Side-chain swaps in a minibinder against an Acidobacteriota outer membrane lipoprotein-sorting protein

The starting design is a 67-residue, three-helix minibinder that lies across the strands, helices and loops of its target, an outer membrane lipoprotein-sorting protein from an Acidobacteriota bacterium. All structures and binding changes described here come from computation, not from experiment.

Target sequence: MCFQSKLQIAALCGALLITTACGSLPKKDENTPSSSSSTSTADAPILAASADPRADVVKAMKASLDAKSFRKRMTTTNSSGSNINSTIEFVAPNRAHITQDMNLSSGSIVKKEMIITDKDSYVKNGDASWQKSPMDLGDLLAQFRDPKIIDSLTEKAEVKYLGADTLDGVPMLVYQYTIKDLLGKGNNMVTKAWIGTTDSLPHQTESETDMDMGTGKIIHSKSTVIYYDYNADIKIEPPTL

Starting binder: MTREEKKNFLAVVYFVMGPDFIGGDEAVDVLADSFKKYGVIPPDPDESAEAERDRVRRELMEYLTGQ

A model of the two together, with the target as the first chain:
């Protein structure tokens, strides 16, 4: 039975705000074959931007579907005055440990923690005890590993290559993609994505989205996602009840 | 589905797809099937696929605003 890969790359759908990172290096021609790095992991590809930015983004998104595991941190703010800060540990195809702090515009903080295993899913709301979820949340995680989802997303997007950059000294290629009219005419999602040149994987996205909530009121959302610890040995265990 | 169960479901969707997870139509169609399975939205046989996607996307956006 094959796993259908889901949107670890969905986070590439989101984020644009820009930070033009300080520390841009002069572009170098990085097309030198990696024959000098002849061990298996030392043979990691050196990604160079192609004439087809859409294909570059698709390739990176699909490469992340092969990751055994990763961690990510997510921050979303919006014009209603609330924000969400979350962390995720993921082990393919269907295990996750999720924490979330939602800061409401009232000043209240709502905390949630979730553990999803291949057998069961558990939720802890604030200081309450862990409870078993009746929903198959692991199946949901697995469904989003289908590469067709990536094809569908990128088909709607206008994609540009923005140039080279670095994140913490690691060389990146930066892309922007735009999905127009996502929720209502004139309401766009614009995403900036940092793709690692040595691993061909997404490392960061920044998105900005306008959405018509069905009344003509527009909510503006800004998001940052940071991916790290690709293929680390992550253990996700059921909680102690 | 209780209101709290709906929030738990949407939290996972947000984490899987990312903060702007209302991306391409295939992803939203997978969500729509799950939403109907768990009672997040009712099925509507007279609704176009595009209108159904809009309902799903609004559910996700309401979650992001803390509703």
């Amino acid at each position: 039975m094959c796993f259908q890969s889901k949107l670890q790359i969905a986070a590439l759908c989101g984020a644009l705000l820009i930070t033009t990172a300080c520390g841009s290096l002069p572009k170098k021609d990085e097309n030198t074959p990696s024959s000098s790095s002849s061990t298996s992991t030392a043979d990691a590809p050196i990604l160079a931007a192609s004439a087809d930015p859409r294909a570059d983004v698709v390739k990176a998104m699909k490469a992340s579907l092969d990751a055994k595991s990763f961690r990510k941190r997510m921050t979303t703010t919006n014009s209603s005055g609330s924000n969400i800060n979350s962390t995720i540990e993921f082990v393919a195809p269907n295990r996750a440990h999720i924490t979330q702090d939602m800061n409401l515009s009232s000043g209240s903080i709502v905390k949630k923690e979730m553990i999803i295993t291949d057998k069961d899913s558990y939720v802890k709301n604030g200081d309450a005890s862990w409870q078993k979820s009746p929903m198959d949340l692991g199946d949901l995680l697995a469904q989003f590993r289908d590469p067709k989802i990536i094809d569908s997303l990128t088909e709607k997007a206008e994609v540009k290559y923005l140039g080279a950059d670095t994140l913490d000294g690691v060389p990146m290629l930066v892309y922007q993609y735009t999905i127009k009219d996502l929720l209502g005419k004139g309401n766009n999602m614009v995403t900036k994505a940092w793709i690692g040149t040595t691993d061909s994987l997404p490392h960061q996205t920044e998105s900005e989205t306008d959405m018509d909530m069905g009344t003509g009121k527009i909510i503006h959302s800004k998001s940052t996602v940071i991916y790290y610890d690709y293929n680390a040995d992550i253990k996700i265990e059921p909680p102690t009840l | 589905m209780t209101r709290e169960e709906k929030k738990n479901f949407l939290a996972v969707v947000y984490f899987v797809m990312g903060p702007d997870f209302i991306g391409g139509d295939e992803a939203v169609d997978v969500l729509a099937d799950s939403f109907k399975k768990y009672g997040v939205i009712p099925p509507d046989p007279d609704e176009s696929a595009e209108a159904e996607r809009d309902r799903v996307r609004r559910e996700l956006m309401e979650y992001l605003t803390g509703q």

The binder's first helix rests Val12, Val16 and Met17 on a greasy target patch around Leu140, Leu141 and Phe144. The following loop reaches the target's strands, the second helix runs past target Ile149, and the third meets target Leu183, Met211 and Met213. Each mutant is compared with the parent sequence, meaning the best design up to that point.

The binder with Phe15Asn + Ile22Tyr + Thr65Ile should bind more avidly than the parent sequence. In the first helix, Asn15 gives up most of the ring's packing but hydrogen-bonds to target Ser86 and Gln100. Tyr22, in the loop, trades target Met211 for Leu183, Met189 and Thr209, while Ile65, in the third helix, moves from the target's Ser80 region to Met213. Better matching of polar and greasy groups may explain the gain, though no swap is isolated. All three are carried forward.

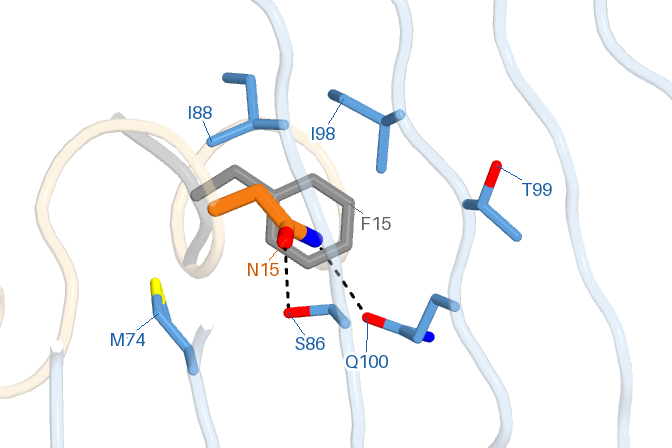
Phe15Asn near target Ser86, Ile98 and Gln100, with the old side chain gray, the new one orange and target residues blue. Only one of the repeated predictions is pictured each time, with dashes for its possible hydrogen bonds; some don't hold up in repeat predictions, and the text doesn't count them.

Tyr38Phe is predicted to leave binding essentially unchanged. This second-helix ring still lies on target Met135 but loses its hydrogen bond to the Asp136 backbone, so the hydroxyl seems dispensable. The parent is retained.

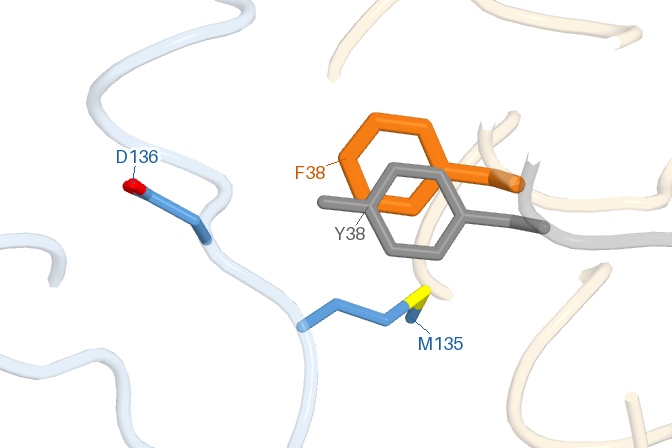
Tyr38Phe beside target Met135 and Asp136.

Glu4Ala + Arg57Gln + Met61Phe is expected to leave the complex about as stable. Ala4 forfeits the first helix's salt bridge to target Lys112. In the third helix, Gln57 adds a hydrogen bond to the target Leu183 backbone, and Phe61 leaves that leucine while holding Met211 and Met213. These changes may cancel or may each matter little; none is kept.

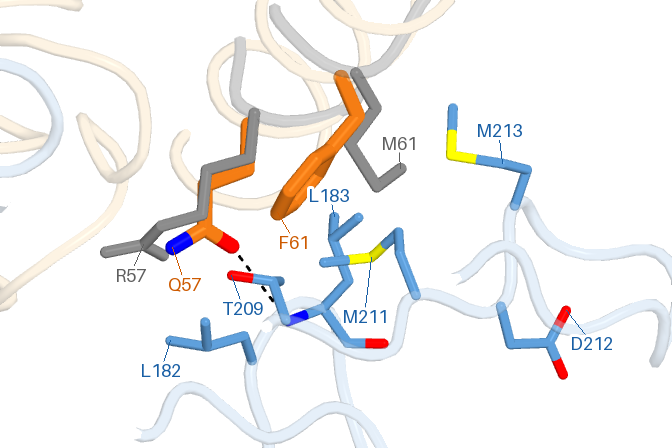
Met61Phe and Arg57Gln near target Leu183, Met211 and Met213.

Arg57Tyr makes the binder hold its target no differently in the model. The ring leans on target Leu183 as arginine does, suggesting that this contact needs no positive charge. Arg57 stays.

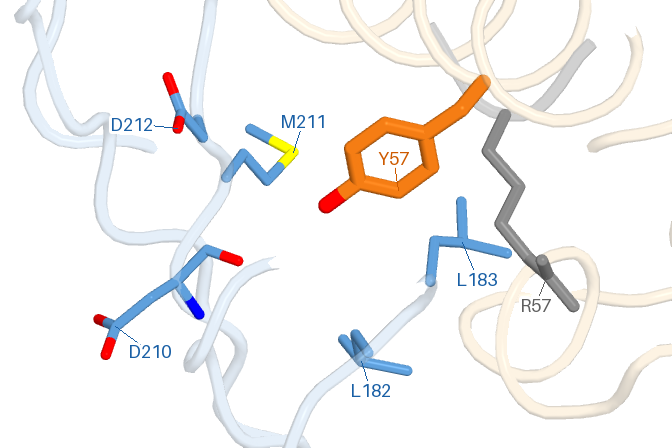
Arg57Tyr beside target Leu182 and Leu183.

The mutant with Met17Leu should bind more avidly than the parent sequence. Both side chains touch target Phe144 from the end of the first helix. Elsewhere, binder Phe21 gains target Leu153 and binder Leu64 gains Thr76, while other contacts lapse. The branched, less flexible leucine may seat the helix better, but the contacts alone do not explain the result. Leu17 joins the parent.

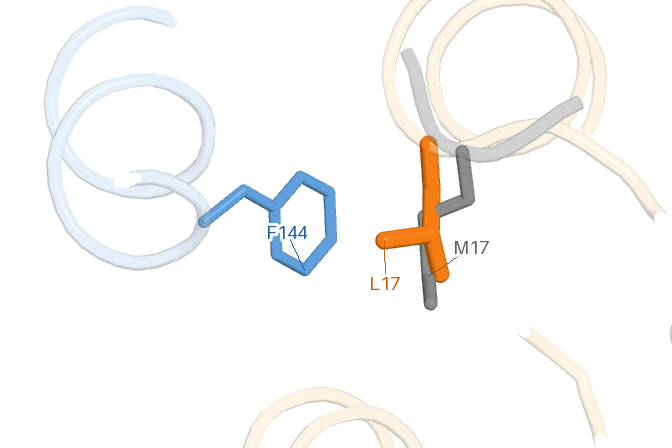
Met17Leu against target Phe144.

Val16Ala + Gly24Ser + Leu31Ile is predicted to strengthen binding. The binder shifts on the target, and Ala16 meets the strand residues Ile88 and Ile98 in place of Leu141 and Phe144, still bonding to Lys72 through its backbone. Where the loop glycine only grazes the target, Ser24 hydrogen-bonds to the Ile149 backbone. Ile31, in the second helix, adds target Leu140 to its Phe144 contact. Binder Met1 also settles on the target, and Glu4 loses its salt bridge. The smaller residue at 16 may permit this new seating, but the swaps share the credit and are adopted together.

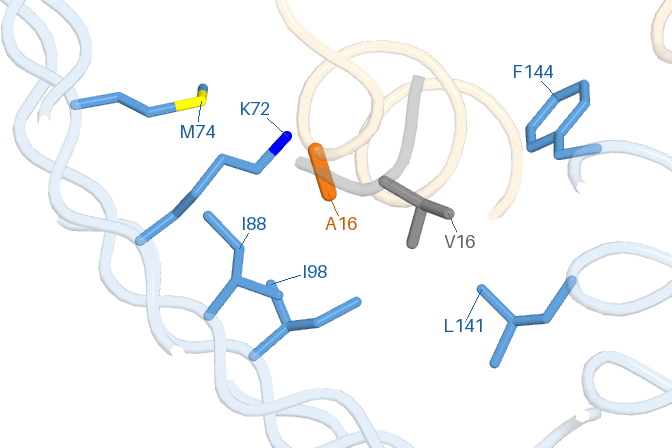
Val16Ala among target Ile88, Ile98, Leu141 and Phe144.

Met1Trp + Phe9Glu + Tyr63Ser is expected to leave the strength of the complex much as it is. The terminal Trp1 stays on the target loop at Ser133 and Pro134. Glu9, in the first helix, loses target Lys112 and Asn125 but keeps Met114 and Val123 and hydrogen-bonds to Ser133. Ser63, in the third helix, is too short to keep tyrosine's bond to target Gln100. New packing by binder Val13 on target Leu137 and Leu141 may compensate. The parent is unchanged.

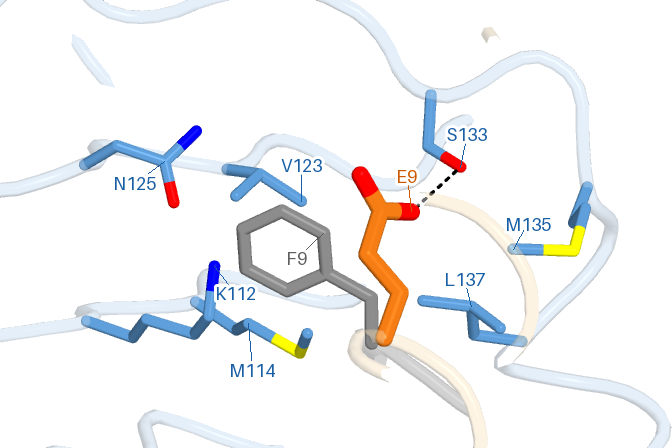
Phe9Glu near target Met114, Val123 and Ser133.

Asp20Ile + Gly23Val + Val30Tyr makes the binder a worse partner in the prediction, and it again shifts position. The loop's Asp20 hydrogen-bonds to target Tyr177, Thr205 and Tyr227, whereas Ile20 makes only glancing contact. Val23 gains target Leu182, and Tyr30, in the second helix, bonds to Asp146 and the Gln143 backbone. Losing the aspartate's polar network is a plausible cause, although added bulk at 23 or 30 could also dislodge the binder. The swaps are dropped.

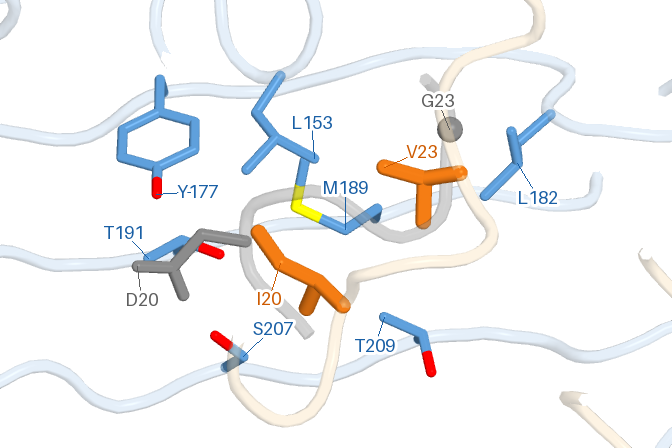
Asp20Ile and Gly23Val near target Tyr177, Leu182 and Ser207, with the old binder laid onto the new pose.

The binder with Glu26Tyr should bind about as avidly as the parent sequence. The second-helix ring keeps target Lys148 and Ile149 and adds contacts with Gln143, Asp146 and Ser152. This wider reach brings no evident benefit, so Glu26 remains.

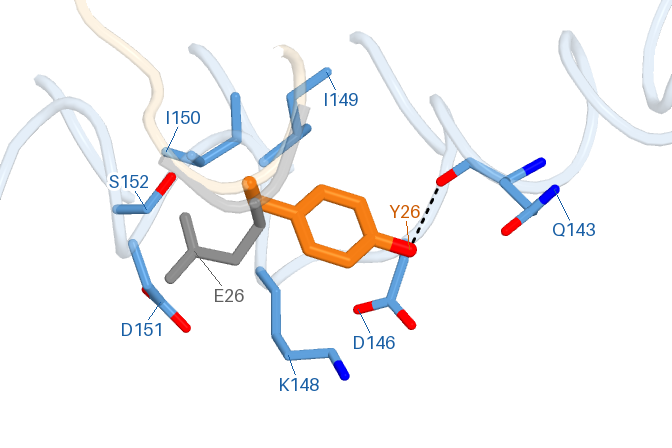
Glu26Tyr beside target Gln143, Asp146, Lys148 and Ile149.

Phe9Glu + Ala27Asp + Ile65Leu is predicted to weaken binding. Glu9 sits as it does in the earlier, neutral mutant, and Leu65 reproduces the isoleucine's contacts, including target Met211, Met213 and Ile219. Asp27, however, presses a charge from the second helix against target Phe144, which alanine scarcely reaches. That mismatch may be responsible, though binder Met1 also loses much of its hold. None is carried forward.

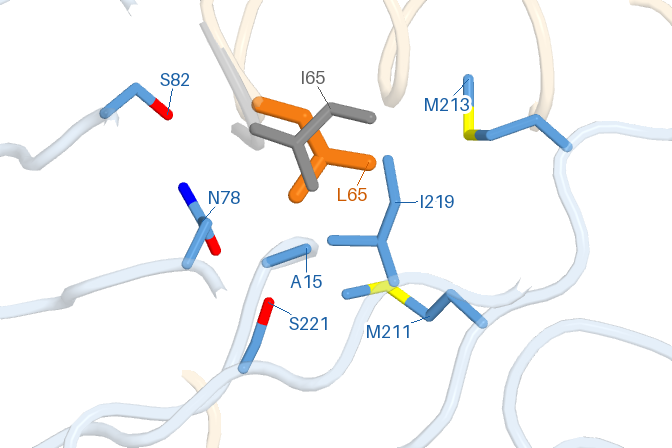
Ile65Leu among target Asn78, Met211, Met213 and Ile219.

Phe9Leu + Glu26Tyr + Tyr38Leu is expected to weaken the complex. Leu9 exchanges target Lys112 and Asn125 for Met135, and Tyr26 hydrogen-bonds to target Asp146. Leu38 still touches Met135 but has neither a ring nor the bond to Asp136. Since Tyr26 alone is neutral, suspicion falls on the leucines, separately or together. The parent stands.

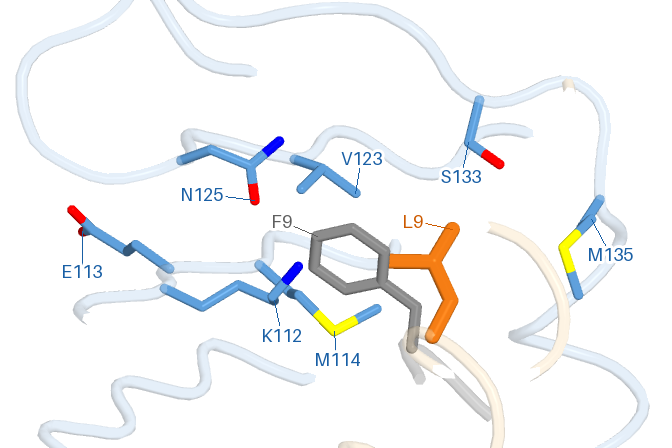
Phe9Leu near target Met114, Val123 and Met135.

Phe9Val makes the binder, as modelled, neither better nor worse. Valine keeps target Met114 and Val123 and meets Met135 and Leu137 instead of Lys112 and Asn125. A ring therefore seems unnecessary here, but the swap is not adopted.

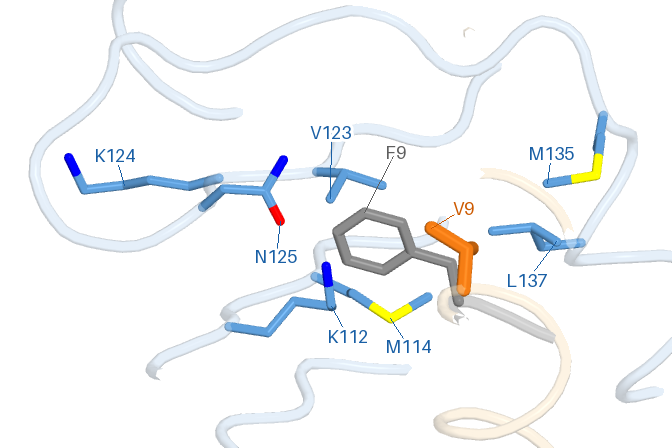
Phe9Val among target Met114, Val123, Met135 and Leu137.

The mutant with Phe21Leu should bind about as avidly as the parent sequence. From the loop, Phe21 nestles against the target's own Met61, Leu65, Ile149 and Ile150, while leucine merely brushes nearby residues. The contacts do not explain why this loss costs so little. Phe21 is retained.

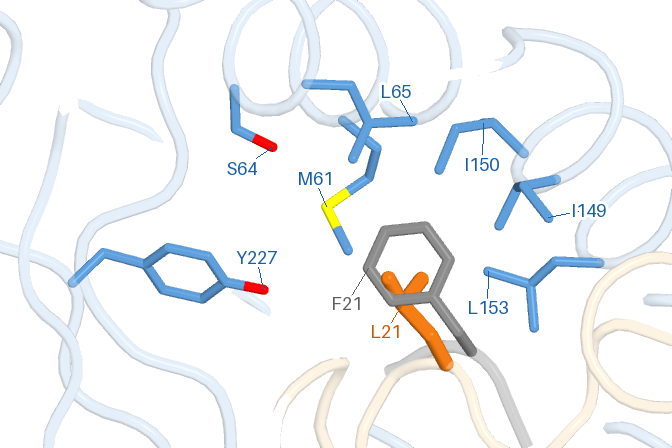
Phe21Leu near target Met61, Leu65, Ile150 and Leu153.

Phe9Trp is predicted to have no appreciable effect on binding. The larger ring keeps phenylalanine's partners and adds target Lys124, while binder Met1 loses most of its contacts. The site appears to accept extra bulk without rewarding it, and Phe9 stays.

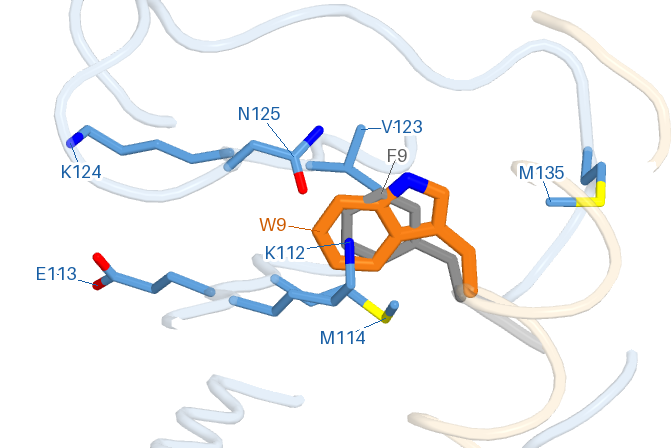
Phe9Trp over target Lys112, Met114, Val123 and Lys124.

Phe9Leu + Ser24His + Ala27Leu is expected to weaken the complex. Leu9 again lies on target Met114, Val123 and Met135. His24 gives up serine's hydrogen bond to the target Ile149 backbone and moves to Ser152 and Leu153, while Leu27 pushes against Phe144 and Ile149. The lost bond or crowding at 27 may be to blame, but Leu9, never tried alone, cannot be cleared. The swaps are discarded.

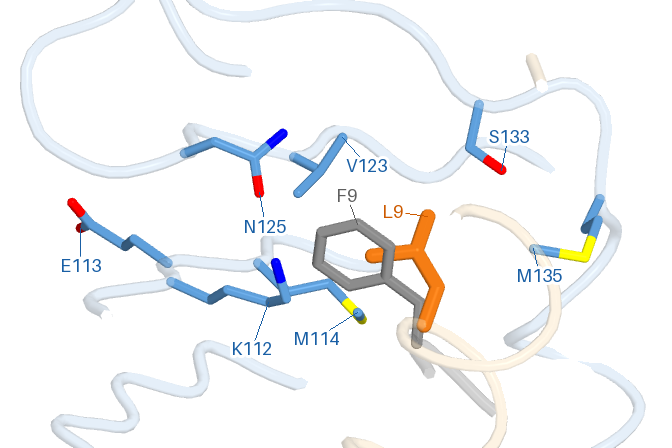
Phe9Leu beside target Met114, Val123, Ser133 and Met135.

The best design overall carries Phe15Asn + Val16Ala + Met17Leu + Ile22Tyr + Gly24Ser + Leu31Ile + Thr65Ile. It is predicted to bind far better than the starting design, with a confidently modelled interface.

Final binder: MTREEKKNFLAVVYNALGPDFYGSDEAVDVIADSFKKYGVIPPDPDESAEAERDRVRRELMEYLIGQ

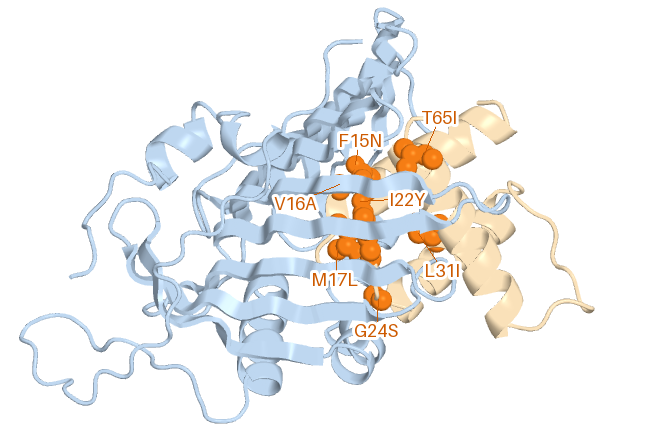
The whole final complex, with the target pale blue, the binder pale orange and side chains that differ from the start as orange spheres.

The predictions favor a binder that covers the target's greasy patches with moderately sized side chains: Leu17 and Ile31 at target Phe144, a small Ala16 against Ile88 and Ile98, and Ile65 at Met211, Met213 and Ile219. In the loop they favor Tyr22 on target Met189, along with short polar anchors, Asp20 for target Thr205 and Tyr227 and Ser24 for the Ile149 backbone. Asn15 accompanies an improvement, though its hydrogen bonds do not persist in the final model. Only the benefit of Leu17 is shown in isolation.

Binder positions 9, 21, 26, 38 and 57 each tolerate some substitution without predicted gain. The changes to avoid, all seen only in combinations, are a hydrophobic residue at 20, added bulk at 23, 24 or 30, charge or bulk at 27, and possibly leucine at 9 or 38.